Side-chain replacements in a minibinder against prefoldin subunit alpha

The target is prefoldin subunit alpha from an unclassified member of the Euryarchaeota.

Target sequence: MSASETDLRRAVTILDQYRAQLESLQRQQEVLSLSLEELMRAKETLSRYQKAGKEAEILVPVGANAFVFGKVADASRALIGIGSDVVLKEPIPKAVERLDGRIRNLQEAAGSLSQRVAELDARVSAQEEFVQGAYERLEDKRSGIPAGKPSG

Starting binder sequence: SEEERERRRERMVEVAQEILRAAREIRREAREAGMSRLDTFLAQLQAILRILENNPDVTILNVGELAQ

Structure prediction before any mutation:
């Protein structure tokens, strides 16, 4: 195996490793994004429900751009699942405060992850250029270009 | 009164329509700009909340569901 072939194989192996890592981080980004959206929807819903007040007429989206009319029964408390089939009835301001904390923590994690993705994406791009160069050197050698004729 | 309730419900429908149009427009623009899923969601949510601020007598819950 020639030095040019060894260089190309090594470069491709490194590129594959970087791409696998990038894909893993991007999957984590998607999970965090979905979690953040869910928490933000819950917080916005609880806040508007409380602000609307008891007996207020409201619109509730139910998916597929569909809405139902409703009326607020209890504007001060909500039922919050806390795990293990347990539901806690608590004041909405407390539930919103807890949601804010969770949102802040996920936003920090998402920011850190976004930076890691950008750094790894740059490494992938640089390695792609390196692989292309190694490939071109191998193709020049295979095409029979005389060893004493450098391209300019 | 019954007239007031009917008028409020009509405004709710109009505001819901405005929200759906805004969310669709922002999704299209975000896709063309290559924006991330999260950035698109935040842009849509901000636009929806702005519409609701201009219509304080209308209450629509779970508006983040409309940011798709």
């Amino acid at each position: 195996m020639s030095a040019s072939e060894t260089d190309l194989r090594r470069a491709v192996t490194i590129l594959d490793q970087y791409r696998a890592q990038l894909e893993s981080l991007q999957r984590q980004q998607e999970v965090l994004s979905l979690s953040l959206e869910e928490l933000m929807r819950a917080k916005e819903t609880l806040s508007r429900y409380q602000k609307a007040g008891k007996e207020a007429e409201i619109l509730v989206p139910v998916g597929a751009n569909a809405f139902v009319f409703g009326k607020v029964a209890d504007a001060s408390r909500a039922l919050i699942g806390i795990g293990s089939d347990v539901v806690l009835k608590e004041p909405i301001p407390k539930a919103v405060e807890r949601l804010d904390g969770r949102i802040r923590n996920l936003q920090e994690a998402a920011g850190s992850l976004s930076q890691r993705v950008a750094e790894l994406d740059a490494r992938v791009s640089a390695q792609e250029e390196f692989v292309q160069g190694a490939y071109e050197r191998l193709e020049d050698k295979r095409s029979g270009i005389p060893a004493g004729k450098p391209s300019g | 009164s019954e007239e007031e309730r009917e008028r409020r419900r009509e405004r709710m429908v109009e505001v819901a329509q405005e929200i759906l149009r805004a969310a669709r427009e922002i999704r299209r623009e975000a896709r063309e700009a290559g924006m991330s899923r999260l950035d698109t969601f935040l842009a849509q949510l901000q636009a929806i909340l702005r519409i609701l601020e201009n219509n304080p007598d209308v209450t629509i819950l779970n508006v983040g569901e409309l940011a798709q």

Every structure and binding outcome described here comes from prediction, and none has been measured.

Trial 1. The replacement R9K falls in the binder's first helix, where Arg9 forms a salt bridge with target Glu57 and rests against target Phe69. Predicted binding is essentially unchanged, and the starting design remains the best design so far. Lysine keeps the contact with Phe69 but gives up the salt bridge. That ion pair therefore seems dispensable, perhaps because binder Arg8 also pairs with Glu57, while the long aliphatic stem of lysine can lie against an aromatic ring much as that of arginine does.

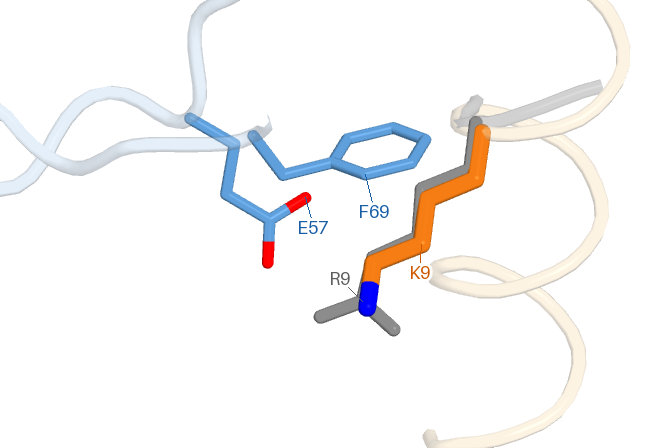
R9K beside target Glu57 and Phe69, with the old side chain in gray, the new one in orange and the target's residues in blue. Each close-up shows one of several predicted models, with close polar atoms joined by dashes; the text counts only contacts that most of the models share.

Trial 2. N62Y alters the loop between the binder's second and third helices. Asn62 hydrogen-bonds to target Thr45 through both backbone and side chain, and it packs against Thr45 and target Pro61. The variant ranks worse and is set aside. No reliable pose is obtained, so the contacts of the tyrosine are unknown. A plausible reading is that a large ring cannot reproduce the short-range hydrogen bonding of a compact amide.

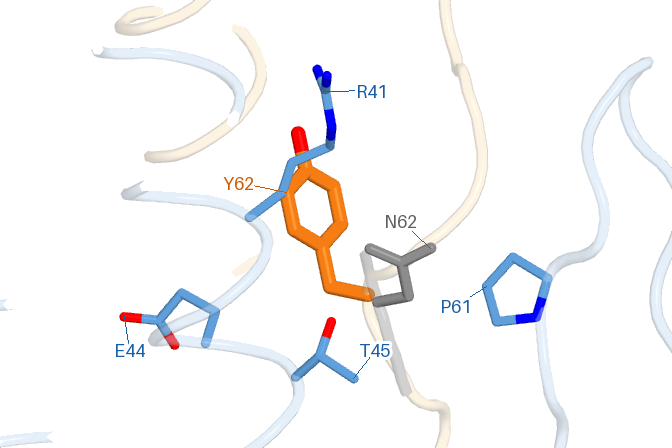
N62Y with target Arg41, Glu44, Thr45 and Pro61.

Trial 3. In the binder's second helix, Leu52 lies against target Arg48, and L52P exchanges it for proline. This replacement is predicted to weaken binding, so leucine stays. The placement of the variant is too uncertain for its contacts to be read. Proline lacks the backbone amide hydrogen that a helix needs, and the cost may come from a distorted helix as much as from the loss of a nonpolar partner for the stem of Arg48.

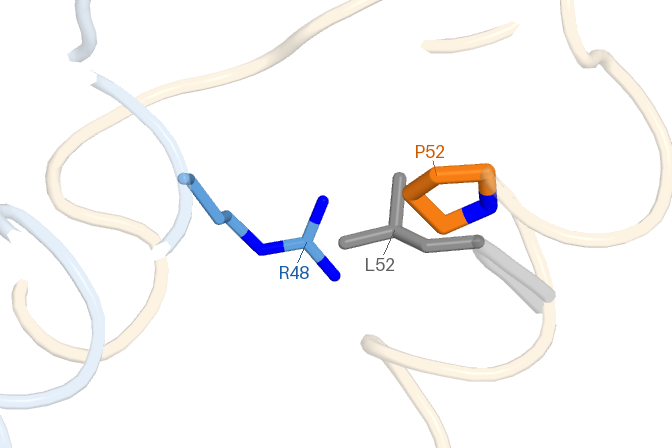
L52P next to target Arg48.

Trial 4. R9H returns to binder Arg9, the partner of target Glu57 and Phe69. Histidine is expected to reduce affinity and is not kept. The complex cannot be modelled with confidence, which leaves the explanation tentative. Since lysine is tolerated without the salt bridge, the loss of that bridge is an unlikely cause on its own. The position may instead prefer a long, flexible, positively charged side chain to a shorter and mostly neutral ring.

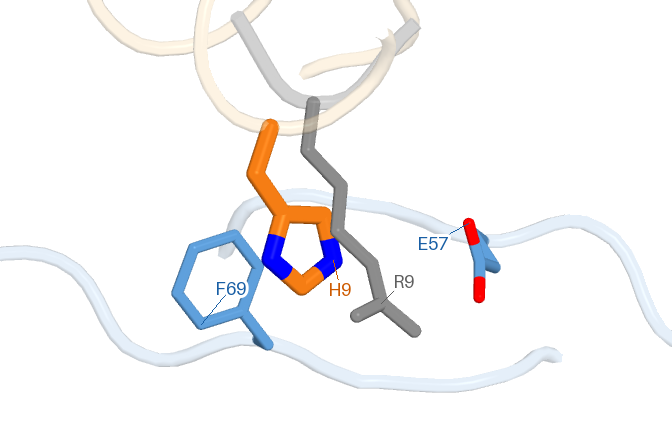
R9H with target Glu57 and Phe69.

Trial 5. Binder Phe41, in the second helix, packs against Glu37, Met40 and Arg41 on a target helix, and the replacement is F41H. The ranking hardly moves, and phenylalanine is retained. Histidine still packs against Glu37 and adds a hydrogen bond to it, but leaves Met40 and Arg41. Nearby, binder Arg37 loses its contact with target Leu34 and its salt bridge to Glu37, and binder Leu38 parts from target Leu36, while binder Ile60 reaches target Pro61. The new interactions may roughly offset those lost, as suits a patch that is partly charged and partly nonpolar.

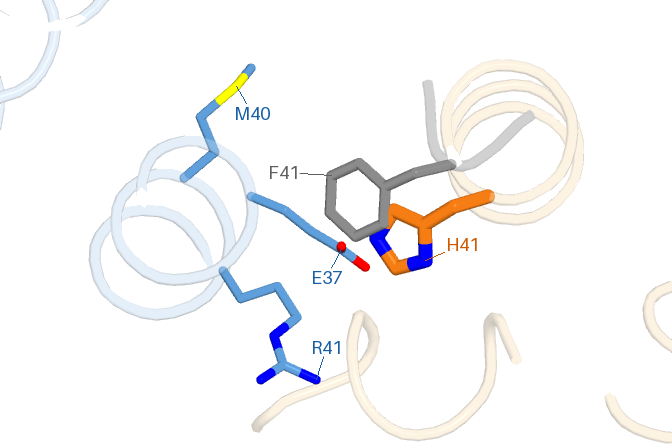
F41H against target Glu37, Met40 and Arg41.

Trial 6. M12G removes a side chain from the binder's first helix that spreads over the target strand residues Glu57, Ile58, Leu59 and Phe69. No clear change in binding is predicted, and the best design so far keeps its methionine. Glycine only grazes target Leu59, and binder Thr59 also loses touch with target Ala52. The contacts do not explain why so much packing can be given up, but the result warns against equating a well-connected residue with an essential one.

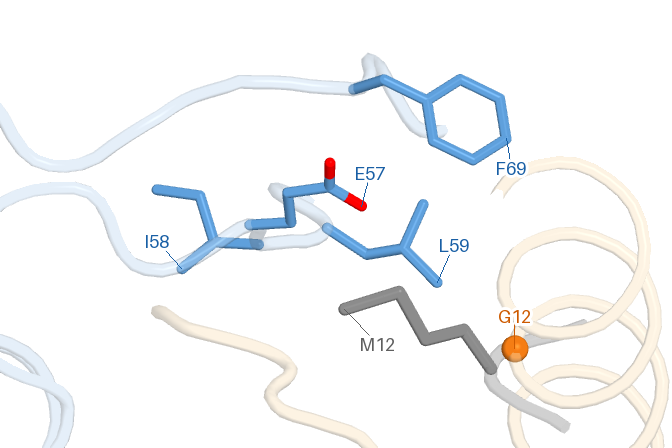
M12G with target Glu57, Ile58, Leu59 and Phe69.

Trial 7. R5Q+E65Q turns two charged binder residues into neutral amides. Arg5, in the first helix, only brushes target Glu57, whereas Glu65, in the third, packs against target Pro61. The pair ranks about level with the best design so far, and neither replacement is adopted. Gln5 remains at the fringe of Glu57, and Gln65 makes glancing contact with target Arg41, Pro61, Val62 and Gly63. Neither original residue forms a salt bridge with the target, which may be why their charges can be spared, although opposing effects cannot be excluded.

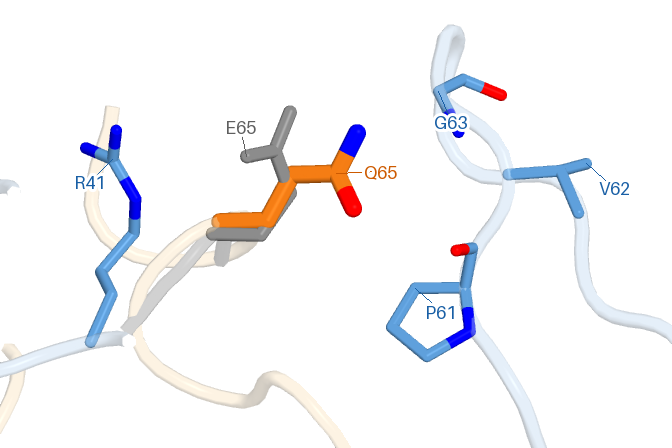
E65Q near target Arg41, Pro61, Val62 and Gly63.

Trial 8. T59N lies in the binder loop, where Thr59 packs against target Ala52 and Ile58 and shares a main-chain hydrogen bond with target Leu59. Asparagine is predicted to strengthen binding, and this variant becomes the best design so far. It preserves those interactions and adds a hydrogen bond to the backbone of target Glu57. Further along, binder Leu61 now meets target Val60, binder Asn62 bonds to the backbone of target Pro61, and binder Glu65 touches target Gly63, although binder Leu20 leaves target Asn65. The amide probably reaches a backbone group that the shorter threonine cannot, seating the loop more closely along the target strand.

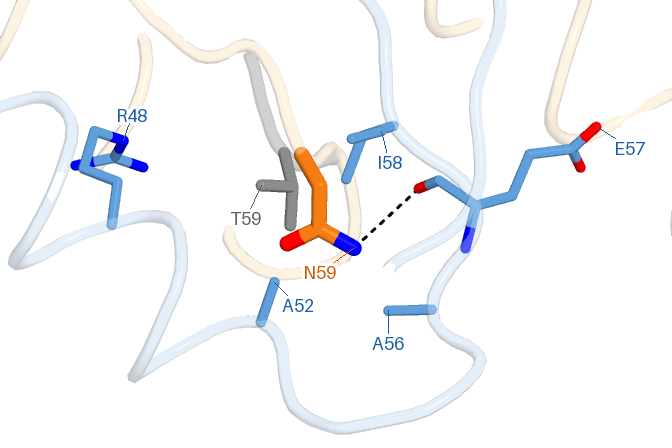
T59N among target Arg48, Ala52, Ala56, Glu57 and Ile58.

Trial 9. With Asn59 in place, L61V shortens another side chain of the binder loop. Leu61 sits among target Arg48, Tyr49, Ile58 and Val60, and its backbone hydrogen-bonds to that of target Leu59. The replacement is expected to enhance affinity and is carried forward. Valine has the same partners and the same backbone bond, while binder Val63 gains contact with target Arg48 and binder Leu49 loses contact with target Glu44. The contact pattern alone says little about the gain. Valine is branched at its beta carbon and favors an extended backbone, so it may suit pairing with the target strand while fitting more easily between that strand and the target helix.

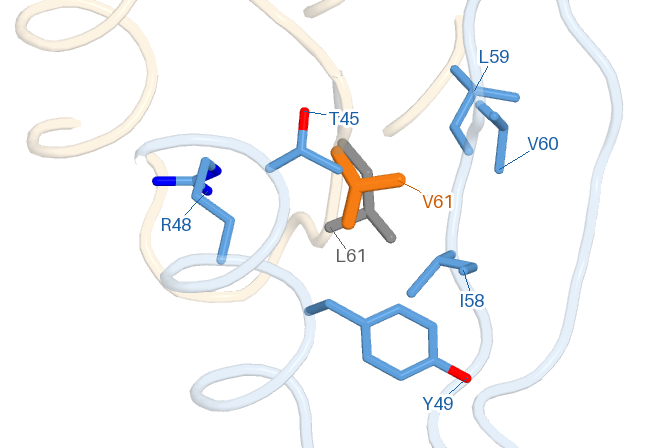
L61V with target Thr45, Arg48, Tyr49, Ile58, Leu59 and Val60.

Trial 10. I60L moves the branch point of the binder residue between Asn59 and Val61. Ile60 packs against target Leu59, and its backbone now accepts a hydrogen bond from target Arg48. The variant ranks worse than the best design so far, which keeps isoleucine. Leucine maintains both interactions and even reaches target Phe67, so lost contacts do not account for the result. As at binder position 61, beta branching may help to hold the loop extended, and that could matter more than extra nonpolar contact.

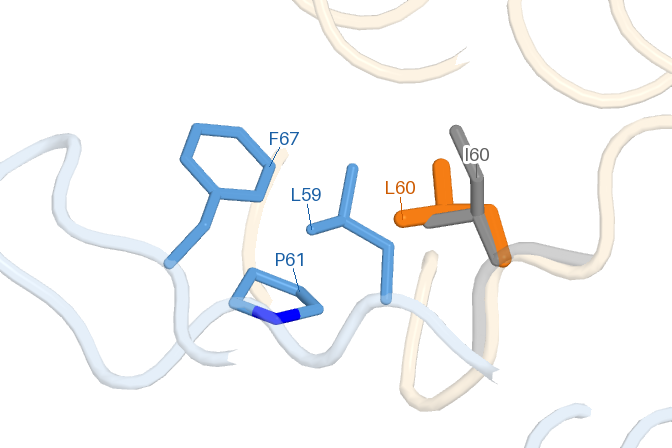
I60L beside target Leu59, Pro61 and Phe67.

Trial 11. Q17M+Q44M puts methionine in place of binder Gln17, in the first helix, and binder Gln44, in the second. Neither glutamine has a lasting contact with the target. Together the replacements are predicted to improve binding, and both join the best design so far. The methionines make no persistent target contact either. Indeed, binder Val61 loses its packing against target Tyr49, and binder Glu65 loosens from target Pro61 and Gly63. The interface thus offers no explanation. Better packing within the binder is a possibility, and the effect cannot be assigned to either methionine alone.

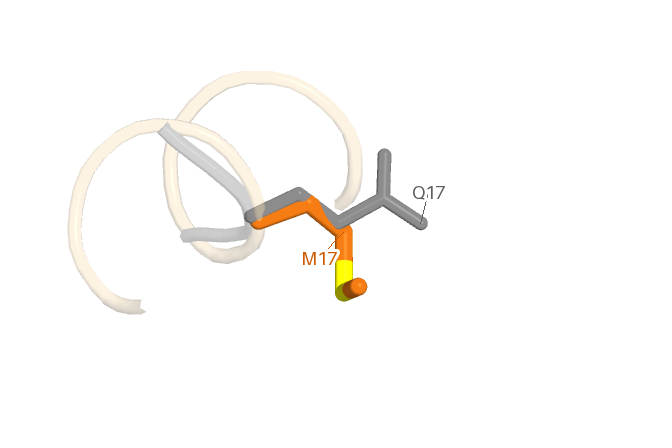
Q17M, with no target residue close enough to be drawn.

Trial 12. F41Y+E65F introduces two new aromatic side chains. At this stage binder Phe41 packs against target Glu37 and Met40, while binder Glu65 only skims target Arg41, Pro61, Gly63 and Ala64. The combination is predicted to impair binding and is dropped. Tyr41 keeps the partners of the phenylalanine, and Phe65 settles against target Arg41, Pro61 and Val62. Binder Leu20 regains target Asn65, but binder Arg37 stops packing against target Leu34 and Glu37. The added bulk may shift the binder's second helix on the target, though either replacement could be responsible.

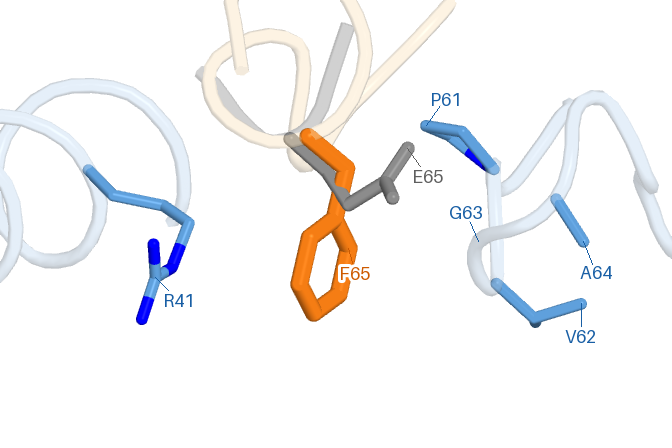
E65F with target Arg41, Pro61, Val62, Gly63 and Ala64.

Trial 13. Binder Arg8, in the first helix, forms a salt bridge with target Glu57, and R8M substitutes an uncharged side chain. Expected affinity stays much the same, so Arg8 is left in place. Methionine finds no regular partner on the target, and binder Arg9 ceases to pack against Glu57. Taken with R9K, this suggests that either arginine's salt bridge can be spared individually, perhaps because exposed ion pairs gain little over interaction with water. The removal of both together is untested.

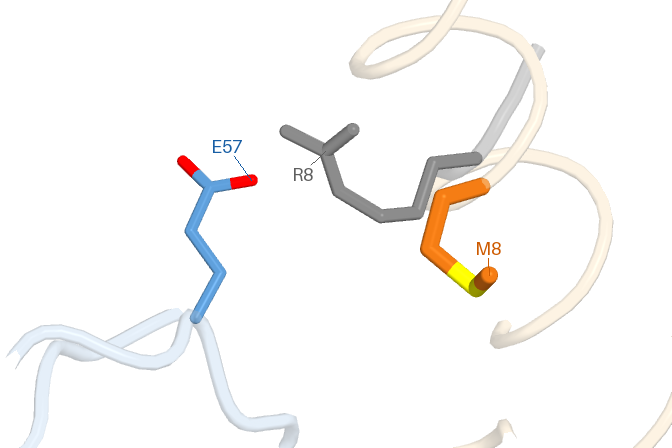
R8M near target Glu57.

Trial 14. L45A trims a residue of the binder's second helix that makes only slight contact with target Glu44. The alanine variant ranks worse, and Leu45 is retained. Alanine has no consistent contact with the target, while binder Val61 recovers its packing against target Tyr49. So small a change at the interface hardly explains the outcome. Leucine may instead support the binder's own hydrophobic packing, which alanine would leave incomplete.

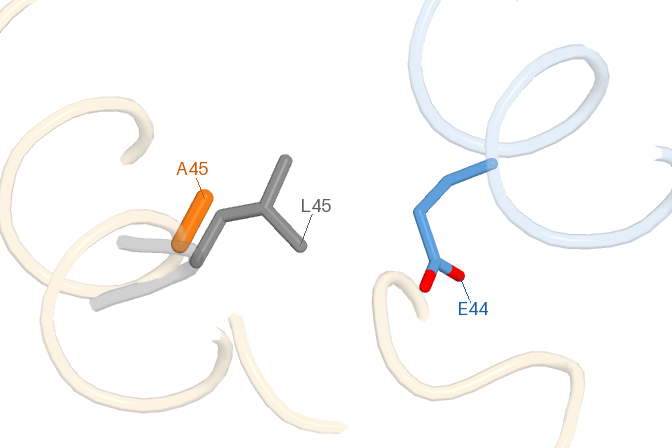
L45A next to target Glu44.

Trial 15. F41V+N62D combines a smaller side chain in the binder's second helix with a negative charge in its loop. Phe41 rests on target Glu37 and Met40. Asn62 hydrogen-bonds to target Thr45 and to the backbone of target Pro61, and also packs against that proline. The pair is expected to reduce affinity sharply and is not adopted. Val41 scarcely reaches Glu37, and binder Arg37 and Leu38 lose their packing on the same target helix. Asp62 gains a salt bridge with target Arg41 and keeps its backbone bond to Thr45, but loses the other interactions of the asparagine. New contacts from binder Leu20, Ile60 and Val61 evidently do not compensate. Aspartate cannot donate a side-chain hydrogen bond and valine covers less surface than phenylalanine, so both are plausible contributors, in unknown proportion.

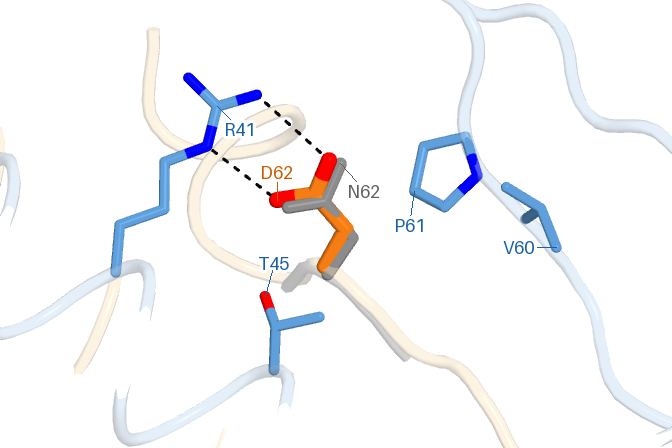
N62D with target Arg41, Thr45, Val60 and Pro61.

Trial 16. N62F replaces binder Asn62 alone, at its hydrogen-bonded site between target Thr45 and Pro61. Binding is predicted to weaken greatly, and the best design so far is unchanged. Phenylalanine packs against target Thr45, Val60 and Pro61 but makes none of the hydrogen bonds, and binder Val61 exchanges its contact with target Val60 for one with target Tyr49. Nonpolar packing appears to be a poor substitute here. The results with tyrosine and, less directly, aspartate are consistent with a site that favors a small, neutral side chain able to both donate and accept hydrogen bonds.

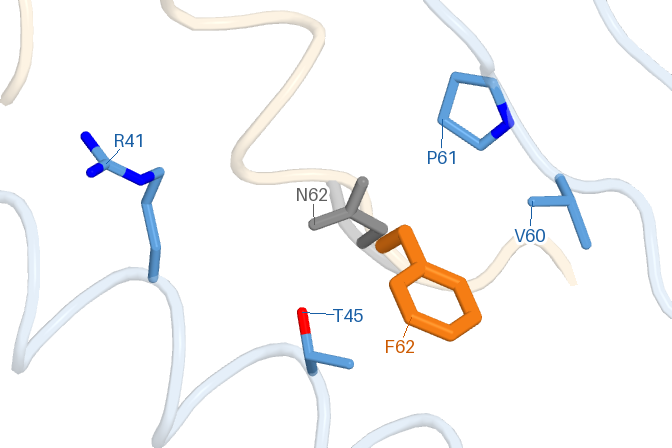
N62F against target Arg41, Thr45, Val60 and Pro61.

Trial 17. E65T shortens and neutralizes binder Glu65, which lies in the third helix, loosely adjoining target Arg41, Pro61, Gly63 and Ala64. The two designs rank about equally, and glutamate stays. Threonine makes only faint contact with Arg41 and Pro61. Together with the earlier glutamine variant, this points to a peripheral position that accepts various polar side chains without needing a charge.

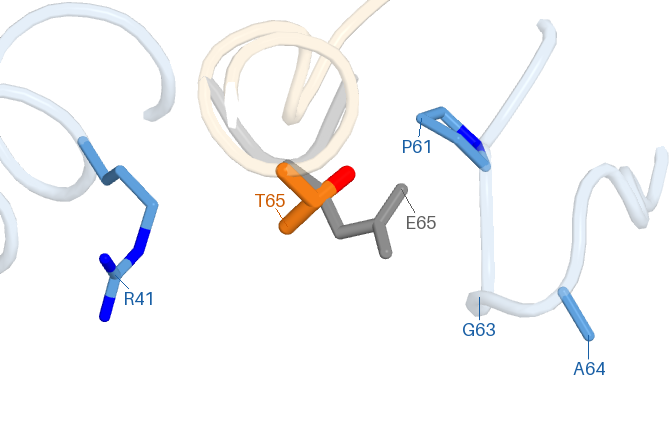
E65T near target Arg41, Pro61, Gly63 and Ala64.

Trial 18. N59I+V61L changes two residues of the binder loop, both of which share main-chain hydrogen bonds with target Leu59. Asn59 also packs against target Ala52 and Ile58 and bonds to the backbone of target Glu57, while Val61 contacts target Arg48, Ile58 and Val60. This variant ranks far worse and is discarded. The bonds to Leu59 survive and Ile59 keeps the packing, but it cannot bond to Glu57. Leu61 touches target Tyr49 instead of Val60. Binder Asn62 loses its bond to the backbone of target Pro61 and binder Met12 leaves Glu57, whereas Asn62 gains target Arg41 and binder Leu20 gains target Asn65. The decline agrees with trials 8 and 9, which separately favored asparagine and valine, but it cannot be divided between the two replacements.

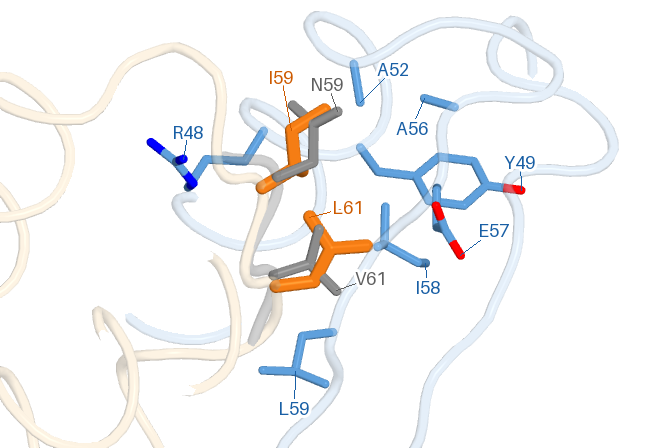
N59I+V61L with target Arg48, Tyr49, Ala52, Ala56, Glu57, Ile58 and Leu59.

The best design overall is that of trial 11, carrying Q17M+Q44M+T59N+L61V. It ranks far better than the starting design, and its interface is predicted with confidence.

Final binder sequence: SEEERERRRERMVEVAMEILRAAREIRREAREAGMSRLDTFLAMLQAILRILENNPDVNIVNVGELAQ

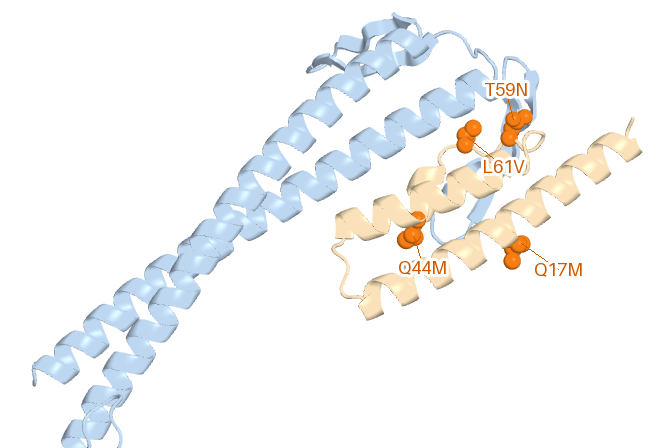
The whole final complex, with the target in pale blue, the binder in pale orange and the side chains that differ from the start as orange spheres.

Against this target, the predictions favor above all a binder loop that runs along the target strand from Glu57 to Pro61 and bonds to its backbone. They prefer asparagine at binder position 59, within reach of the Glu57 backbone, and beta-branched nonpolar residues next to it: isoleucine at 60, against target Leu59, and valine at 61, among target Arg48, Ile58 and Val60. At binder position 62 they favor asparagine, linking target Thr45 to the backbone of Pro61.

Around this loop, the predictions support keeping a ring such as phenylalanine or histidine at binder position 41, over target Glu37, along with leucines at 45 and 52 and the methionine pair at 17 and 44, whose benefit appears indirect. Binder Met12, Ala16, Leu20 and Leu66 cover the target surface around Phe67 and Phe69, although Met12 can be spared and the others are untested. Binder positions 5, 8 and 65 appear permissive, and position 9 takes arginine or lysine. The predictions disfavor aromatic residues at binder position 62, leucine at 60 or 61, proline at 52, alanine at 45 and histidine at 9, as well as the pairs F41Y+E65F, F41V+N62D and N59I+V61L. In general they favor preserving the loop's shape and hydrogen bonds over adding nonpolar bulk or another salt bridge at the interface.